# A minibinder against a SAICAR synthetase domain

## The starting interface

The starting design was a 63-residue minibinder that lay along a strand and the neighbouring helices of its target, a SAICAR synthetase/ADE2 N-terminal domain-containing protein from Bilateria.

Target: MFGIKTHFIRKQDDKSFVARNCAMVPIEWVTRRIATGSFLKRNPGVNEGYRFCPPKLETFYKDDANHDPQWSTEQLIEAKLKCGSVTIGPEEVQIMLRTTRTVFEILEKAWASLNCSLIDMKVEYGVDLQTGVAHSSYPEAPVGL

Starting binder: MRIFIDVTYADRRGKIRNVSEELDVDDSVFFNMDLDDFLKELAKRMISKYLAEIVKEYIEERR

Co-folded model of the target and the binder:
Amino acid sequence: MFGIKTHFIRKQDDKSFVARNCAMVPIEWVTRRIATGSFLKRNPGVNEGYRFCPPKLETFYKDDANHDPQWSTEQLIEAKLKCGSVTIGPEEVQIMLRTTRTVFEILEKAWASLNCSLIDMKVEYGVDLQTGVAHSSYPEAPVGL
Amino acid sequence: MRIFIDVTYADRRGKIRNVSEELDVDDSVFFNMDLDDFLKELAKRMISKYLAEIVKEYIEERR
Repeated sequence: MFGIKTHFIRKQDDKSFVARNCAMVPIEWVTRRIATGSFLKRNPGVNEGYRFCPPKLETFYKDDANHDPQWSTEQLIEAKLKCGSVTIGPEEVQIMLRTTRTVFEILEKAWASLNCSLIDMKVEYGVDLQTGVAHSSYPEAPVGL
Repeated sequence: MRIFIDVTYADRRGKIRNVSEELDVDDSVFFNMDLDDFLKELAKRMISKYLAEIVKEYIEERR
């Protein structure tokens, strides 16, 4: 619990089960409308409150030891991250980028209808784990993955 | 696919607020279906959950 504030991640009754049931893609997908917080620290020439048009998409590799370095789309693709049975290649990266942008745009419109202004959104993806039952066409591991 | 979303926003009084949610959609739907159909389904789920949360905060907010 202490590594993640309850107010910025909505808990489910089975939050511990969610973590156990998926393989997390170790990327934080950030969309920003307004320049605040860590963006300003990384970009000291930008005024607080600067408005990105279109919203700025950033991706960070989750690596506490190296302070979660920002990765380019090219770095994401070259990393060929393996999460569960899925390799995150060019097509998967584009799907996640499009999903992240579209989610932000939908939420921004919904928030605006209540006179609220989205500032930024952070997304993480977890690939479903196949638990012990899938011996079929996976070339890597017939059992015990 | 589990999708964890953390949103930071300014409410109608300018107060900075944060809300988080989790969405769940099958990997096959996320990666292999027509992306427009997937995004429509995702949008329906997100609108339902996040608007309800915004409305709750709206009601709880006192002037």

All structures and judgments of binding here came from computation, not experiment.

The binder's first strand, Met1 to Ala10, paired through backbone hydrogen bonds with the target strand spanning Ser117 to Gly126. Phe30 and Phe31, on the binder's first helix, covered a patch around target Ile95 and Met96, while its second helix followed the target from Arg98 to Leu114. Each trial altered the incumbent, the best design so far.

## The paired strand and its surroundings

Trial 1 made Asn18Ile on the binder's second strand, where asparagine had no lasting contact with the target. The variant matched the incumbent in silico and was set aside. Isoleucine found no partner either, and a salt bridge that appeared between binder Asp6 and target Lys122 brought no net benefit.

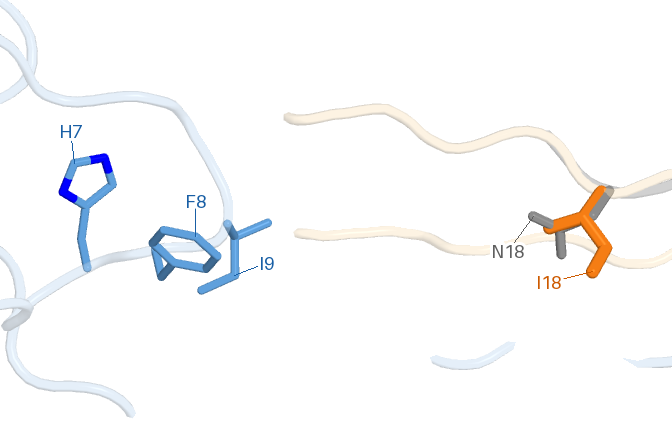
Asn18Ile near target His7, Phe8 and Ile9, with the old side chain gray, the new one orange and target residues blue. Dashes in these pictures mark polar contacts in a single prediction; the discussion ignores those that don't recur across predictions.

Trial 2 tested Ile3Tyr/Ala10Ile on the first strand. Ile3 had rested against target Tyr125, and Ala10 had shared a backbone hydrogen bond with target Ser117. The pair underperformed in silico. Both contacts survived and Ile10 reached target Ile119, but binder Asp27 lost a backbone hydrogen bond to target Asp128. Tyrosine may have been too bulky at position 3, though neither substitution was tested alone.

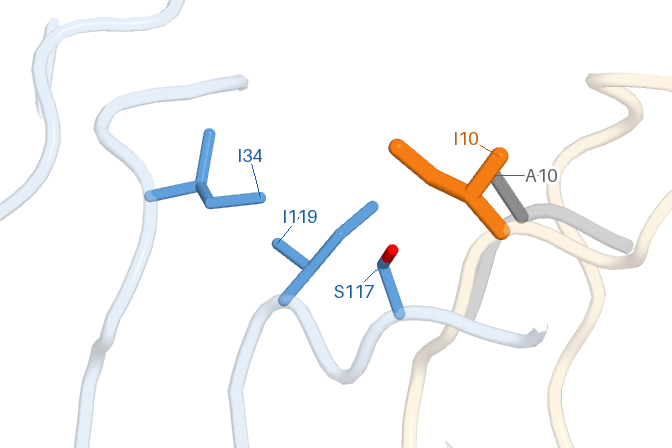
Ala10Ile with target Ile34, Ser117 and Ile119.

In trial 3, Glu21Leu/Leu35Phe replaced a second-strand glutamate clear of the target and a second-helix leucine lying against target Arg98. Computed performance was essentially unchanged, so the incumbent stayed. Leu21 touched nothing on the target, and Phe35 simply inherited the arginine contact, suggesting that a larger ring had little to add.

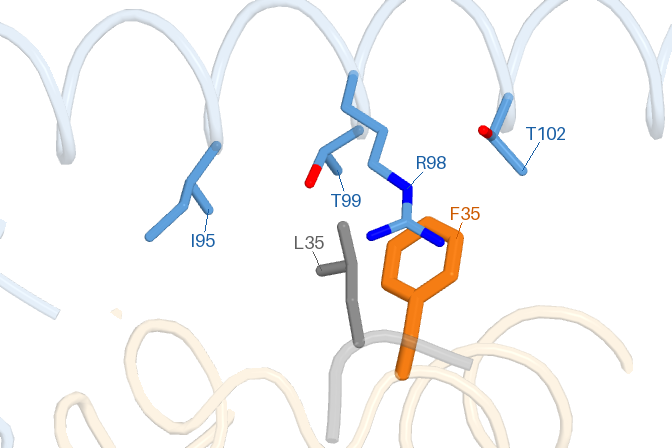
Leu35Phe with target Ile95, Arg98, Thr99 and Thr102.

Trial 4 combined Asp6Ile/Ser20Leu/Asp27Phe. Asp6 had paired with the backbone of target Lys122, Ser20 had no steady partner, and Asp27 had hydrogen-bonded to target Asp128 despite their like charges. This design underperformed in silico. Ile6 kept the pairing and Leu20 stayed free, while Phe27 gave up Asp128 for target Val86 and Val127, and binder Phe31 lost Val86. The lost hydrogen bonds may have outweighed the relief from charge repulsion.

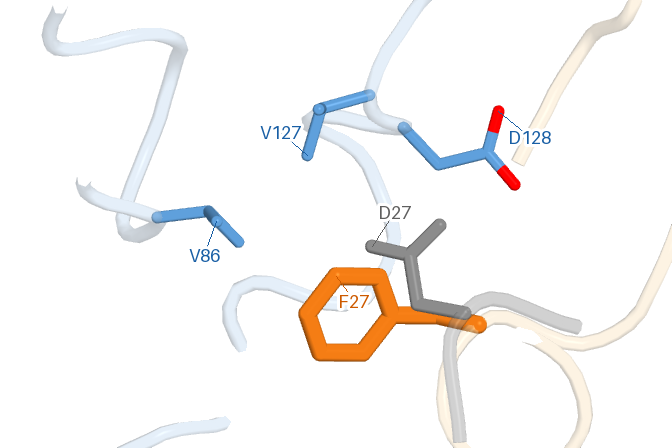
Asp27Phe with target Val86, Val127 and Asp128.

## The second strand and second helix

Of the residues changed in trial 5, Ser20Gln/Lys49Glu/Leu51Met, only Leu51 had touched the target, at Leu114. The result was level with the incumbent in silico and was not kept. Met51 also reached target Ala110, the other new residues found no partners, and binder Thr8 lost its hydrogen bond to target Asp120. Gain and loss may have cancelled.

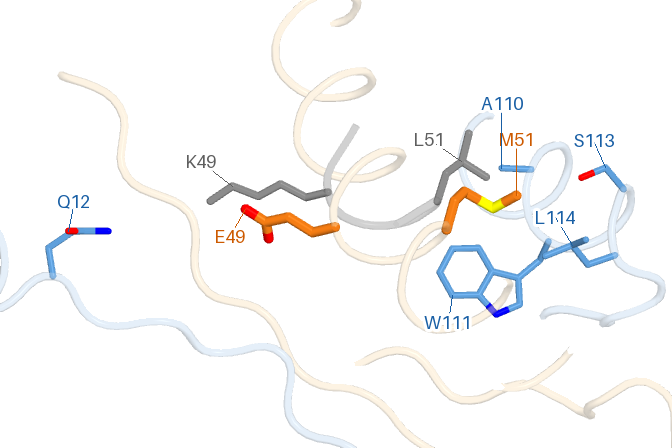
Leu51Met and Lys49Glu with target Gln12, Ala110, Trp111, Ser113 and Leu114.

Trial 6 made only Ser20Thr, again replacing the serine that sat clear of the target. It outperformed the incumbent in silico and took its place. Thr20 made no lasting contact either, but the binder settled differently: its Met33 met target Ile95, Leu35 moved from target Arg98 to Thr99, and Leu42 reached target Leu107. Threonine is branched at its beta carbon and favors strands, so it may have helped through the binder's own fold.

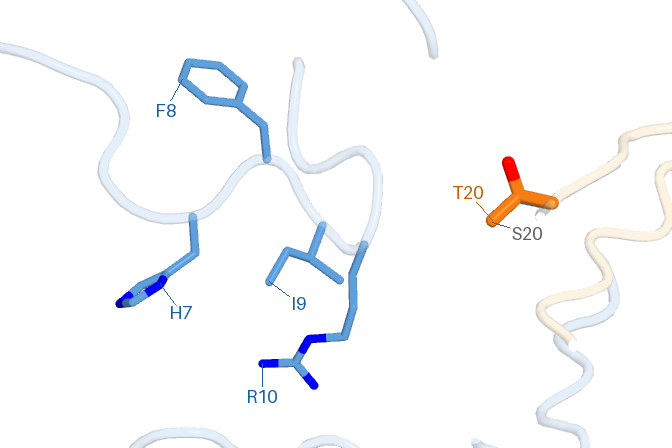
Ser20Thr near target His7, Phe8, Ile9 and Arg10.

Trial 7 introduced Ile16Thr/Asp36Val. Ile16 had leaned on target Ile119, while Asp36 had by now lost its original salt bridge to target Arg98. Outperforming in silico, this pair became the incumbent. Thr16 only brushed Ile119, and Val36 grazed target Thr102 and Ile106. Elsewhere, binder Arg2 gained a hydrogen bond to the backbone of target Arg20, and binder Ile5 met target Val103. Removing an unpaired charge beside a hydrophobic surface plausibly helped, but the credit could not be divided.

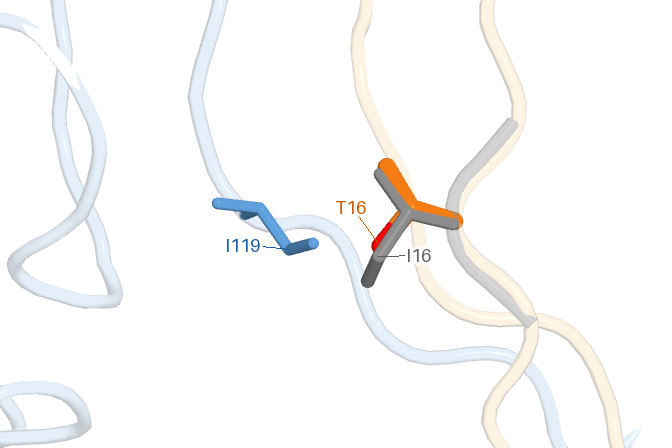
Ile16Thr with target Ile119.

Trial 8 tried Asp11Glu/Asp24Asn/Ala43Asn. Asp11 had skimmed target Asn115 and Cys116, Asp24 had sat near the like-charged target Asp128, and Ala43 had lightly touched target Ile106, Leu107 and Trp111. The design underperformed by a wide margin in silico. Glu11 behaved like the aspartate, Asn24 had no partner, and Asn43 pressed against Ile106. Placing a polar amide on that hydrophobic surface was one likely cost.

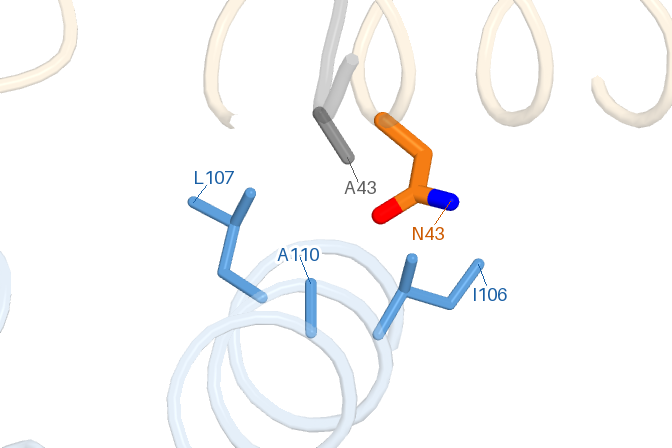
Ala43Asn with target Ile106, Leu107 and Ala110.

## The nonpolar contacts

In trial 9, Phe4Thr/Asp24Glu/Ile47Glu changed that same aspartate and two well-connected residues. Phe4 had lain against target Phe17, Met24 and Glu124, and Ile47 against target Ala110, Trp111 and Leu114. In silico, the variant underperformed heavily. The binder moved, Thr4 retained only backbone pairing, Glu24 grazed target Ser16 and Ala19, and Glu47 lost the target altogether. Stripping hydrophobic cover from both sites probably explained much of the drop.

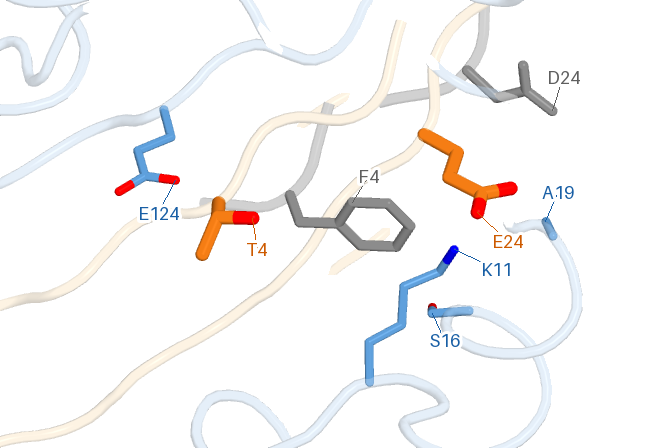
Phe4Thr and Asp24Glu with target Lys11, Ser16, Ala19 and Glu124, the old binder laid onto the new pose.

Trial 10 applied Ala10Leu/Phe30Leu to the alanine paired with target Ser117 and the ring spanning target Ile95, Met96, Thr99 and Tyr125. It underperformed the incumbent in silico. Leu10 added a contact with target Ile119, but Leu30 made only glancing contact with Ile95 and Thr99. Leucine seemed too small to fill the space the ring had left.

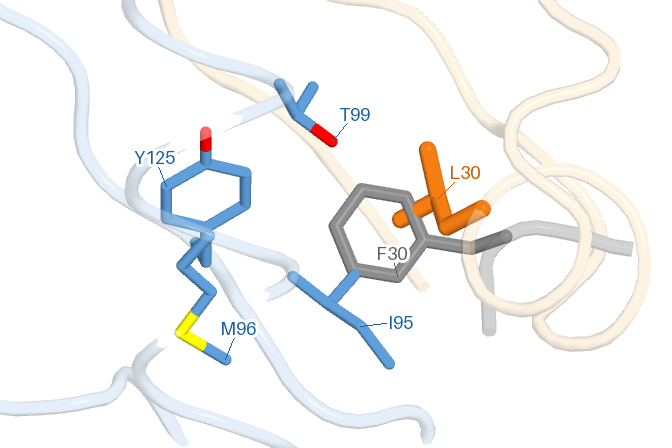
Phe30Leu with target Ile95, Met96, Thr99 and Tyr125.

## Polar positions along the strands

Trial 11 preserved charge with Asp6Glu/Lys15Arg. Asp6 had backbone-paired with target Lys122, and Lys15, on the second strand, had no regular partner. The outcome was severe underperformance in silico. Glu6 kept the pairing and Arg15 stayed free, while the binder's Arg2 and Ile5 lost target Arg20 and Val103, respectively. These modest changes did not explain so large a fall.

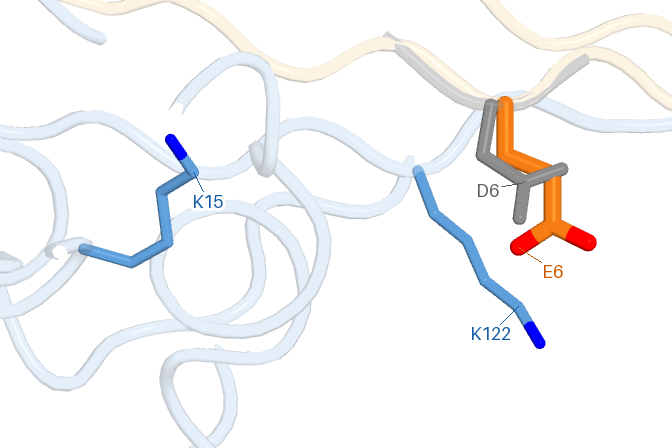
Asp6Glu with target Lys15 and Lys122.

Trial 12, Asn18Ile/Asp24Glu, revisited the unengaged asparagine and the aspartate near target Asp128. Together they underperformed in silico. Ile18 remained off the target, Glu24 still faced a like charge, and binder Arg2 lost its bond to target Arg20. Asn18Ile had been neutral earlier, which cast suspicion on the glutamate, although the incumbent had since changed.

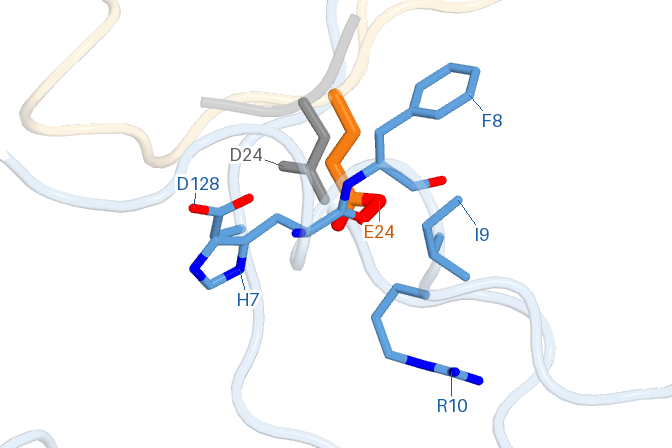
Asp24Glu with target His7, Phe8, Ile9, Arg10 and Asp128.

Trial 13 isolated Lys15Arg, replacing a lysine that stood away from the target. On its own, the substitution underperformed in silico. Arg15 touched no target residue, and binder Arg2 again lost target Arg20, so the effect was presumably indirect. The drop was smaller than in trial 11, implying that Asp6Glu had added to that loss.

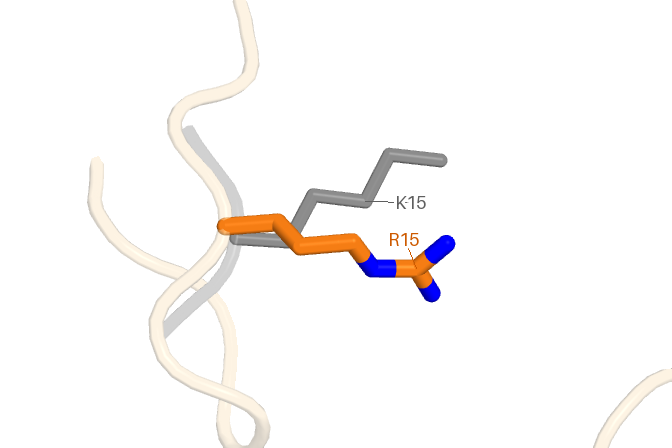
Lys15Arg, with no target residue close enough to be drawn.

## The ends of the paired strand

Trial 14 joined Tyr9Val/Asn18Ile. Tyr9 had nestled against target Trp111 and Leu118, while Asn18 had no partner. In silico this combination underperformed. Val9 kept Trp111 but exchanged Leu118 for Cys116, and Ile18 stayed free. Binder Phe31 and Tyr50 lost target Val86 and Leu114, respectively, hinting at looser seating that could not be pinned on either substitution.

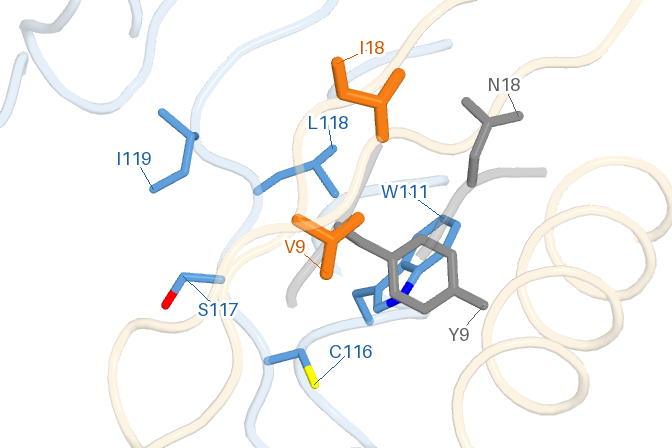
Tyr9Val and Asn18Ile with target Trp111, Cys116, Ser117, Leu118 and Ile119.

Trial 15 made Arg2Gln/Ala10Gly/Leu39Lys. Arg2 had engaged target Arg20, Cys22 and Gly126, Ala10 had paired with target Ser117, and Leu39 had covered target Thr102, Val103 and Ile106. The design fell far behind, underperforming sharply in silico. Gln2 lost Arg20, Lys39 retained only Thr102, and binder Met46 and Ile47 slipped off target Trp111. A charge on this hydrophobic face probably hurt, and glycine, though still paired, may have loosened the strand.

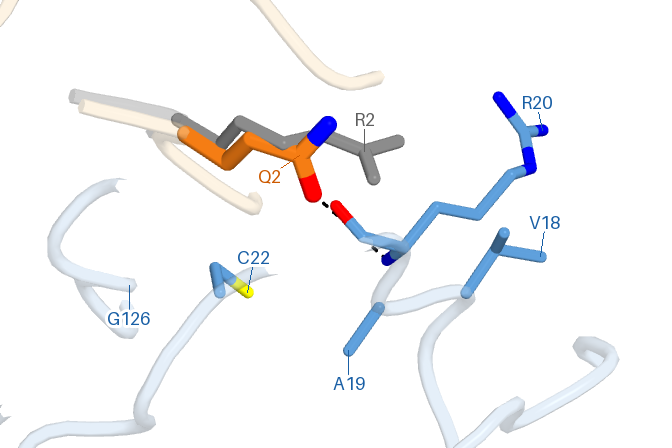
Arg2Gln with target Val18, Ala19, Arg20, Cys22 and Gly126.

Trial 16 brought together Tyr9Val/Ala10Leu/Glu53Met. Tyr9 had touched target Trp111 and Leu118, Ala10 the backbone of target Ser117, and second-helix Glu53 nothing steadily. This variant outperformed the incumbent in silico and replaced it. Val9 contacted Trp111, Cys116 and Leu118, Leu10 lay against Ser117 and Ile119, and Met53 remained off the target. Binder Val7 and Tyr50 both gained Trp111, suggesting that the smaller residue 9 let its neighbours close in. Tyr9Val and Ala10Leu had each appeared in a losing design, so their value likely depended on the accompanying substitutions.

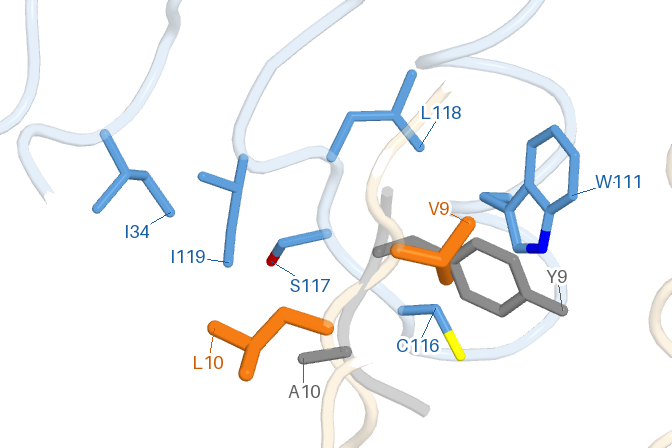
Tyr9Val and Ala10Leu with target Ile34, Trp111, Cys116, Ser117, Leu118 and Ile119.

## What the target wants

The best design, from trial 16, carried Tyr9Val/Ala10Leu/Ile16Thr/Ser20Thr/Asp36Val/Glu53Met. It far outperformed the start in silico, with a confidently predicted interface.

Final binder: MRIFIDVTVLDRRGKTRNVTEELDVDDSVFFNMDLVDFLKELAKRMISKYLAMIVKEYIEERR

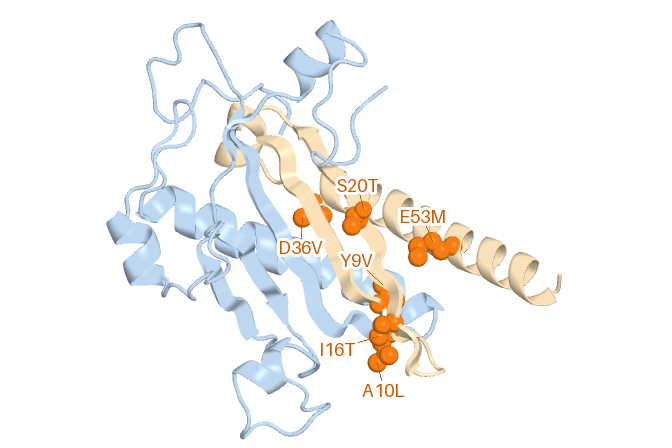
The final complex, with the target pale blue, the binder pale orange and side chains that differ from the start as orange spheres.

The predictions favored a binder strand paired with target Ser117 to Gly126 and lined with hydrophobic side chains: Met1 and Ile3 against target Tyr125, Phe4 against Met24, and Ile5 and Val7 against Met121. Val9 and Leu10 suited the end near target Trp111 and Ile119, at least together and alongside Met53.

On the helices, they favored aromatic rings at binder positions 30 and 31 over target Ile95, and nonpolar residues at 39, 46 and 47, with Tyr50, along the surface from target Val103 to Leu114. Small Ala43, threonine at 20 and the Thr16/Val36 pair completed the preferred pattern, with Asp27 retaining its hydrogen bonds to target Asp128.

The predictions argued against shrinking binder Phe4 or Phe30 and against polar or charged residues at 39, 43 or 47, though that evidence came from combined substitutions. They also disfavored the seemingly mild Lys15Arg and probably Asp6Glu, so preserving a charge did not ensure that predicted binding was preserved.